Side-chain swaps in a nanobody against a RelE/StbE toxin

The target is a type II toxin-antitoxin system mRNA interferase toxin of the RelE/StbE family, from Gammaproteobacteria.

Target sequence: MRVRWLALALRDLEGITDYIAQDSPGAALRMADRIELCVQGLERHPEQGRAGRVSSTRELVVTSTPYLVVYRLNTQSVDILRVLHGAQQWPPGGS

Starting nanobody, numbered sequentially along the chain: DVQLVESGGGLVQPGGSLRLSCAASESIFSSLQMAWYRQGPGEQRELVAVIFPGDRANYADSVKGRFTISRDNAKNMVYLLMSNLRPEDTAVYYCNRSRGAPWGQGTQVTVSS

The predicted pose of the binder on its target:
Amino acid sequence: MRVRWLALALRDLEGITDYIAQDSPGAALRMADRIELCVQGLERHPEQGRAGRVSSTRELVVTSTPYLVVYRLNTQSVDILRVLHGAQQWPPGGS
Amino acid sequence: DVQLVESGGGLVQPGGSLRLSCAASESIFSSLQMAWYRQGPGEQRELVAVIFPGDRANYADSVKGRFTISRDNAKNMVYLLMSNLRPEDTAVYYCNRSRGAPWGQGTQVTVSS
Repeated sequence: MRVRWLALALRDLEGITDYIAQDSPGAALRMADRIELCVQGLERHPEQGRAGRVSSTRELVVTSTPYLVVYRLNTQSVDILRVLHGAQQWPPGGS
Repeated sequence: DVQLVESGGGLVQPGGSLRLSCAASESIFSSLQMAWYRQGPGEQRELVAVIFPGDRANYADSVKGRFTISRDNAKNMVYLLMSNLRPEDTAVYYCNRSRGAPWGQGTQVTVSS
């Protein structure tokens, strides 16, 4: 299945890399790389994540990091919806 | 496989400028980070510059204000504009995405008076 990064997920990744790069551009690059590698694994194993907190979504823990990928399976693609810190509120609004 | 080819290196005097280019065999630049690294004689490869999604750039402290990373996603190209070059910038320069691609041959930059 093809992986697609949707706009909000790209913005999430930008925020993560900006935050880390303030201290270390190399650490930011390594973190972005680890997240991307985990997401790439969804091409072959799209159902490896757990059932998500939002209906019709799935969640994949990025191993050895505090980050979580929220994604959706479509007929021909895996859509990456968000990349969140594990302590972040999801879904938005605190329900 | 993605193949990355570096070019634009050469011999330059201190204070000079060079622009390095990195050509990719496939369209891998559109959504993901790319970086320039360098390896001096007897040294480990070190990060020089990175460009993230949204075309945001970050630099090693040693090159801030002198080097500029950029990319042209339509041409599958990444660039490193190097200004005010110093002898300690002498190294083989490599581009890579931070995961999975084999290292290219690199391009030699030599800064010598």

All structures and binding outcomes here are predictions, with no experimental measurements behind them.

Q: What happens when the starting nanobody, our first template, takes F to L at position 52 in CDR2 and S to Y at position 98 in CDR3?

A: Predicted affinity decreases. Binder F52 rests against target T17, A28, L29 and A32, and binder S98 hydrogen-bonds to target D33, but the variant cannot be placed reliably. Either the lost ring or the bulky tyrosine could be responsible.

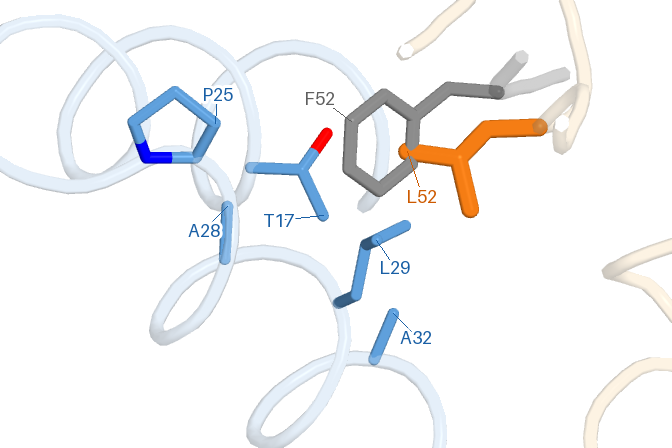
F to L at position 52, with the old side chain gray, the new one orange, and target T17, P25, A28, L29 and A32 blue. The close-ups each come from a single predicted structure, whose polar contacts are dashed; the description keeps to bonds found in a majority of the models.

Q: What about R to K at both position 56 in CDR2 and position 99 in CDR3?

A: Predicted affinity is about the same, so the template stays. Binder R56's salt bridges to target E14 and D18 disappear, as does binder R99's to target E36. A new contact between binder L32 and target W5 may partly compensate.

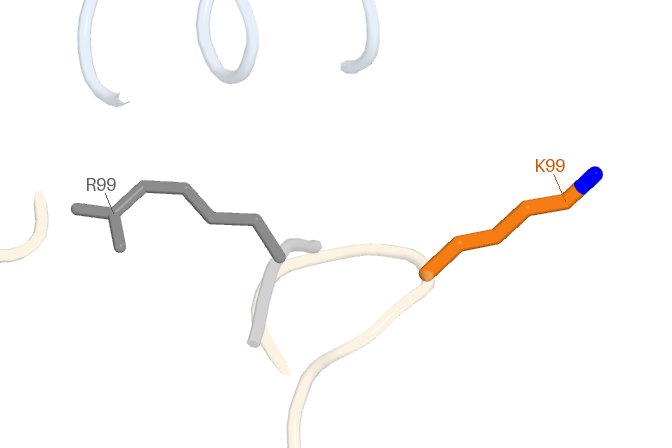
R to K at position 99, with the old binder overlaid on the new pose.

Q: How does Y to S at position 59 in CDR2 fare?

A: The swap is computed to be neutral and is not kept. Both side chains only graze target P25, suggesting that the ring contributes little. Elsewhere, binder L32 and V50 gain contacts with target W5 and L29, respectively.

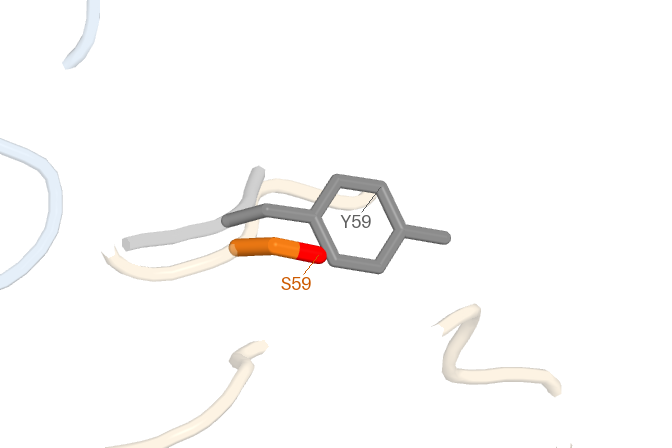
Y to S at position 59, with no target residue near enough to draw.

Q: What follows from P to E at position 53 and G to K at position 54, both in CDR2?

A: Predicted affinity hardly changes, and the template stands. Binder E53 leaves proline's spot on target L13 and sits near the like charges of target E14 and D18, while binder K54 finds no lasting partner. The pose shifts, moving binder Q33 from target L29, A32 and E36 to T17, which may offset the repulsion.

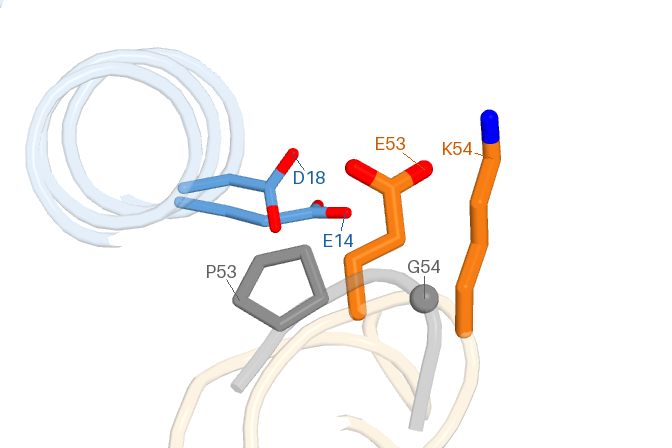
P to E at position 53 and G to K at position 54 near target E14 and D18, with the old binder overlaid on the new pose.

Q: What does L to V at position 32 in CDR1 do?

A: It is computed to be unfavorable. Binder L32 lies against target E36, whereas the variant has no dependable pose. Valine may be too short to fill that space.

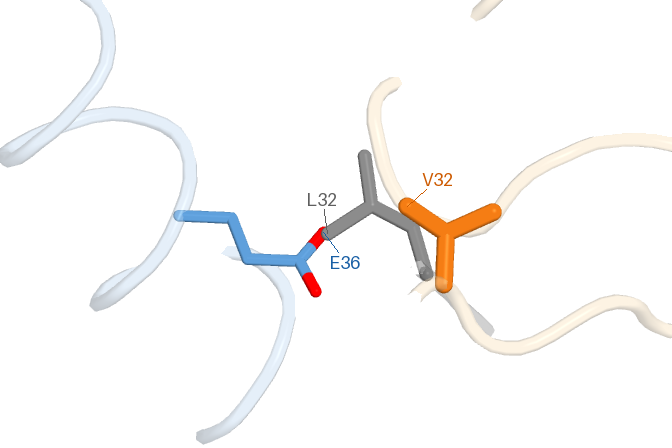
L to V at position 32, beside target E36.

Q: And L to Q at position 32?

A: Predicted affinity decreases, and the binding mode becomes uncertain. Glutamine is long enough to reach target E36, so leucine's nonpolar character or shape probably matters too.

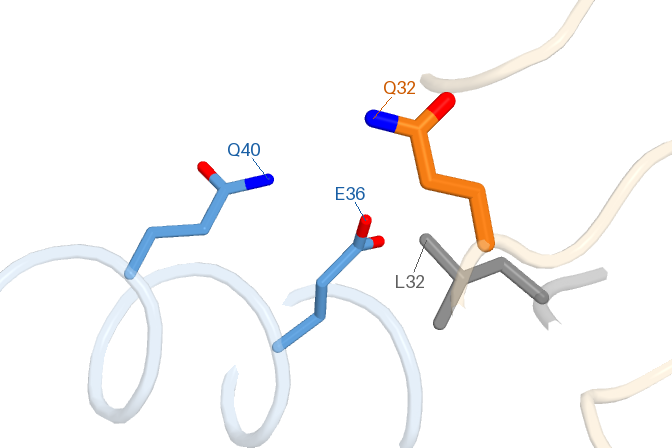
L to Q at position 32, near target E36 and Q40.

Q: What comes of Q to L at position 33 in CDR1 with P to G at position 53?

A: This variant is computed to be unfavorable and lacks a clear pose. Binder Q33 touches target L29 and A32 and hydrogen-bonds to E36, while binder P53 meets target L13. Leucine cannot make that bond and glycine may loosen the loop, but their effects cannot be separated.

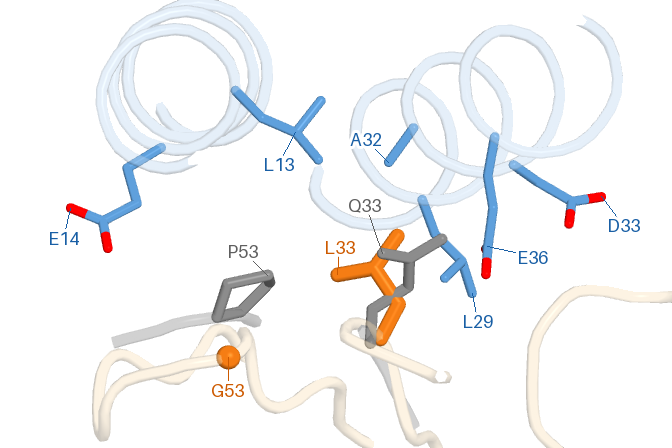
Q to L at position 33 and P to G at position 53, overlaid on the template's pose near target L13, L29, A32 and E36.

Q: How does the template respond to R to L at position 56?

A: Its predicted affinity decreases. Leucine cannot replace arginine's salt bridges to target E14 and D18, and no trustworthy pose emerges. Since lysine is tolerated, this acidic patch seems to prefer a positive neighbor.

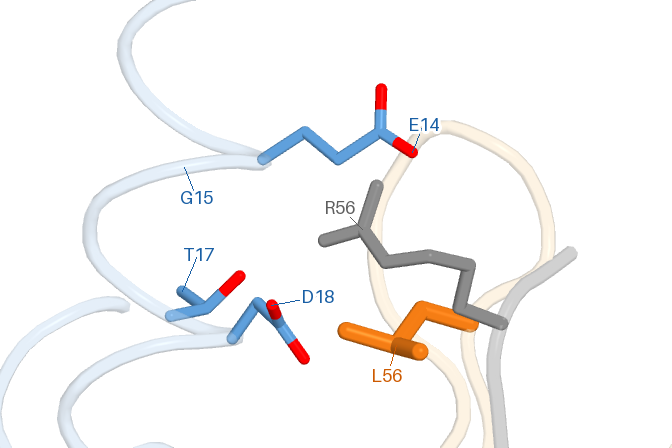
R to L at position 56, near target E14, T17 and D18.

Q: What about F to R at position 52 with S to Q at position 98?

A: The pair is computed to be unfavorable, with the placement unresolved. Arginine brings charge to the largely nonpolar patch around target A28 and L29, and glutamine may fit target D33 less well than serine. Either could explain the loss.

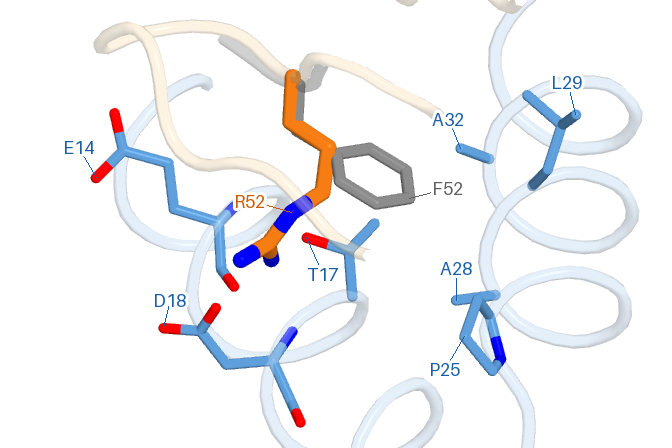
F to R at position 52, overlaid on the template's pose near target T17, A28, L29 and A32.

Q: What is the effect of P to V at position 53?

A: Predicted affinity increases, and this variant becomes the template. Proline contacts only target L13, while valine reaches L10, L13 and E14. Its branched, nonpolar side chain plausibly covers this helix face better.

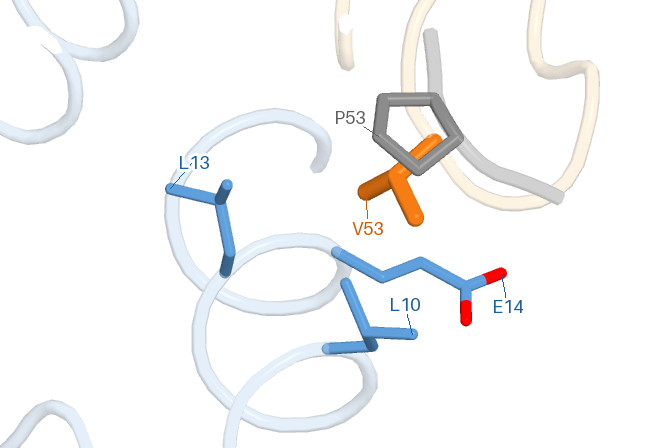
P to V at position 53, with target L10, L13 and E14.

Q: How does N to A at position 58 in CDR2 fare?

A: The swap is computed to be favorable and is carried forward. Alanine keeps asparagine's contact with target P25 but loses A21, and binder L32 gains a backbone hydrogen bond to target E36. A smaller side chain may let the binder settle more comfortably.

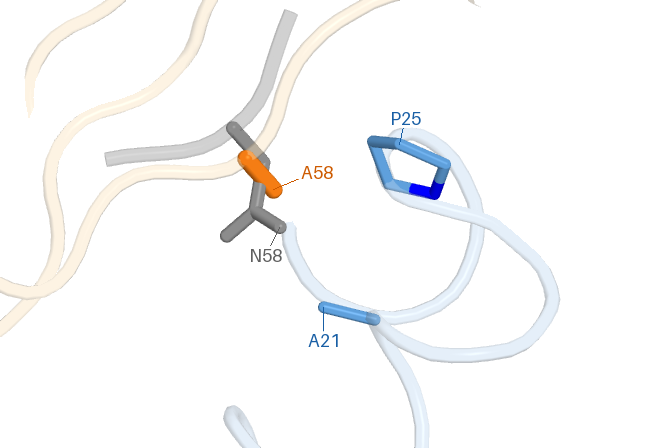
N to A at position 58, with target A21 and P25.

Q: What happens with F to V at position 52 and G to D at position 54?

A: Predicted affinity decreases sharply, leaving no reliable pose. Valine probably cannot span the ring's footprint on target T17, A28, L29 and A32, and aspartate adds a like charge where glycine skims target E14. Neither swap is tested alone.

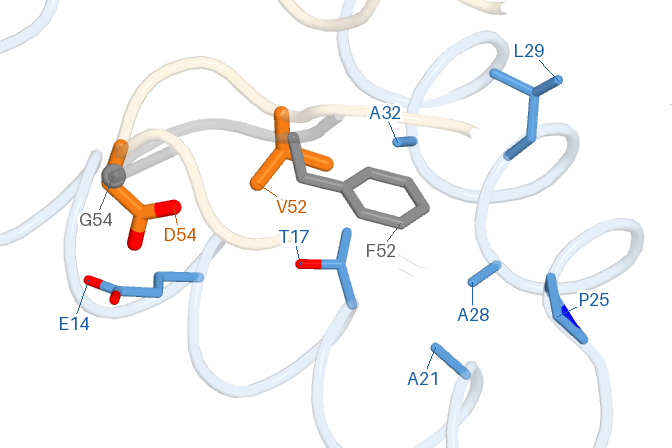
F to V at position 52 and G to D at position 54, overlaid on the template's pose near target E14, T17, A28, L29 and A32.

Q: What do G to R at position 100 and A to E at position 101 do in CDR3?

A: Together they are computed to be favorable, and both join the template. Neither original residue holds a steady contact. Binder R100 now forms a salt bridge with target D33 and leans on L37, while binder E101 stays unengaged and Q33 loses a hydrogen bond to target D33. The contacts point toward arginine, but no variant isolates it.

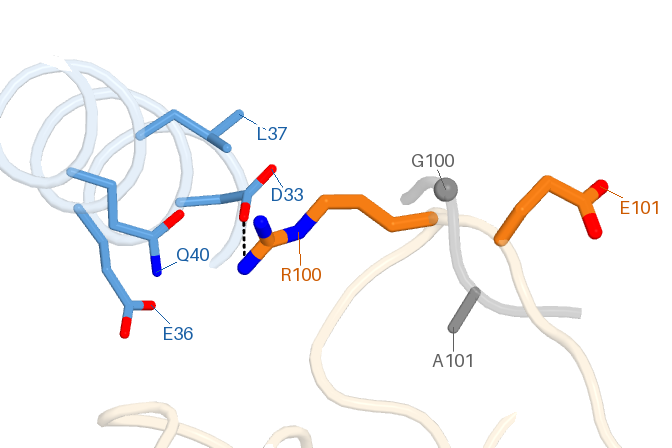
G to R at position 100 and A to E at position 101, with target D33, E36, L37 and Q40.

Q: What about L to R at position 32?

A: This is computed to be strongly unfavorable. Binder L32 by now nestles against target W5, L10, L13 and E36. Arginine trades that packing and the backbone hydrogen bond for a salt bridge to target E36, apparently a poor exchange in mostly hydrophobic surroundings.

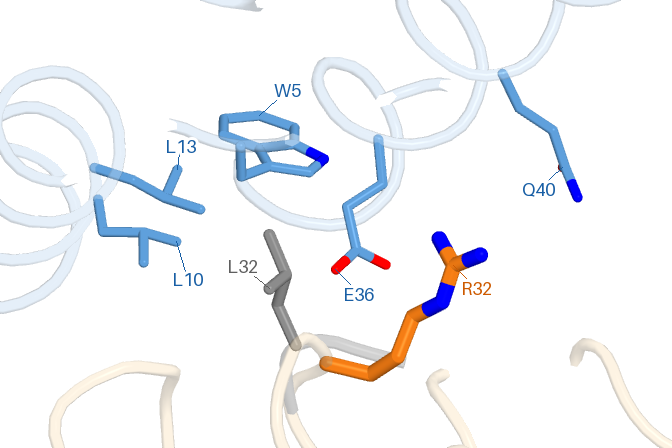
L to R at position 32, among target W5, L10, L13 and E36.

Q: What follows from S to K at position 31 in CDR1 and G to H at position 54?

A: Predicted affinity increases, and the template takes both swaps. Where glycine only brushes target E14, histidine hydrogen-bonds to it and lies along L10 and R11. Binder K31 loses serine's faint touch on target E36, which gains a hydrogen bond from binder S30 and a salt bridge from binder R97. Binder L32 and V53 let go of target L10, and L32's backbone bond disappears. The benefit could come from either swap.

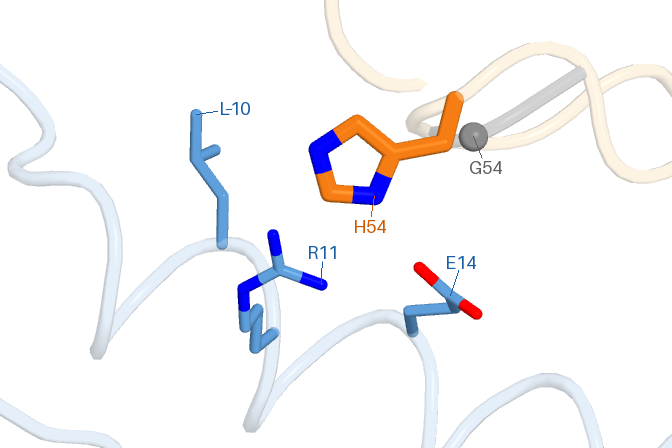
G to H at position 54, with target L10, R11 and E14.

Q: How does L to V at position 32 fare alongside Y to V at position 59?

A: There is a large decrease in predicted affinity, and the pose is uncertain. Binder L32 contacts target W5, L13 and E36, whereas binder Y59 hardly reaches target P25. The earlier single swaps make position 32 the likelier cause.

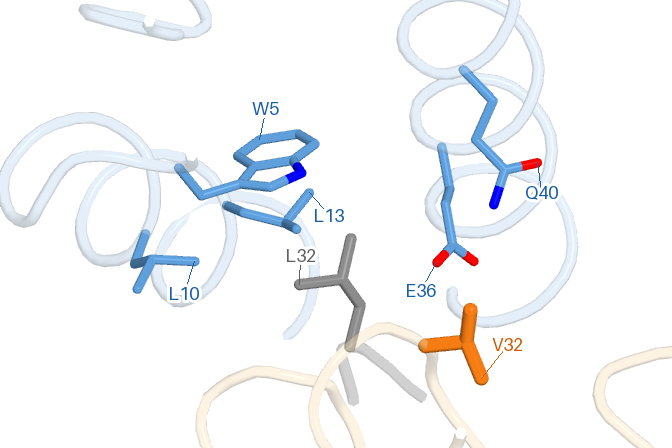
L to V at position 32, overlaid on the template's pose near target W5, L10, L13 and E36.

Q: What comes of V to M at position 53 with R to L at position 97 in CDR3?

A: The combination is computed to be highly unfavorable. Methionine keeps valine's contacts with target L13 and E14 and adds L10, but leucine gives up arginine's salt bridge to target E36. Binder S30, F52 and H54 also lose contacts with target E36, A32 and L10, respectively. The missing charge, crowding by methionine, or both may be responsible.

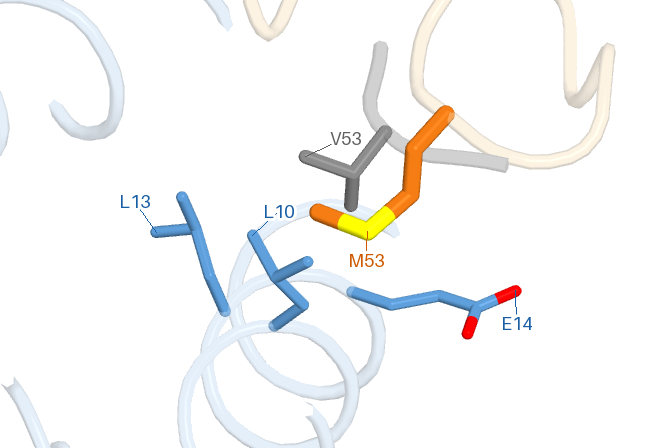
V to M at position 53, with target L10, L13 and E14.

The best design carries V53, A58, R100, E101, K31 and H54, and its predicted affinity is far above the starting nanobody's: DVQLVESGGGLVQPGGSLRLSCAASESIFSKLQMAWYRQGPGEQRELVAVIFVHDRAAYADSVKGRFTISRDNAKNMVYLLMSNLRPEDTAVYYCNRSRREPWGQGTQVTVSS

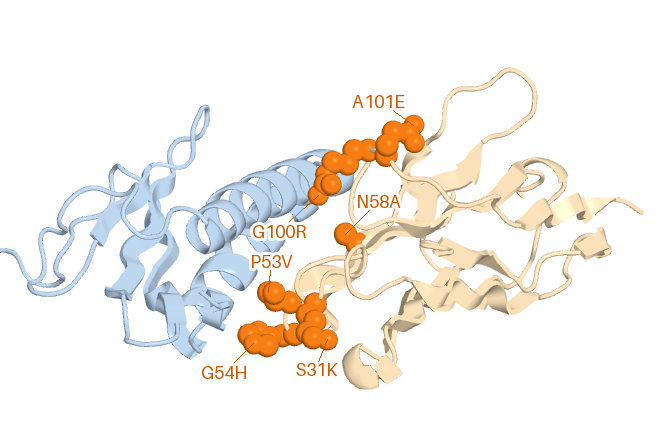
The final complex, with the target pale blue, the binder pale orange and the changed side chains as orange spheres.

For this target, the predictions favor a nonpolar center: binder L32 against target W5 and L13, an aromatic F52 over target T17, A28, L29 and A32, and a compact V53 on target L13. A small side chain at binder position 58 suits target P25.

Around that center, they favor hydrogen-bonding or positive partners for the target's acids. Binder H54 and R56 meet target E14 and D18, binder S98 and R100 meet target D33, and binder S30, Q33 and R97 meet target E36. The predictions argue against shorter, polar or charged replacements for binder L32, and against a nonpolar residue at position 56. Replacing binder F52, Q33, S98 or R97 also looks risky, though that evidence comes only from paired swaps.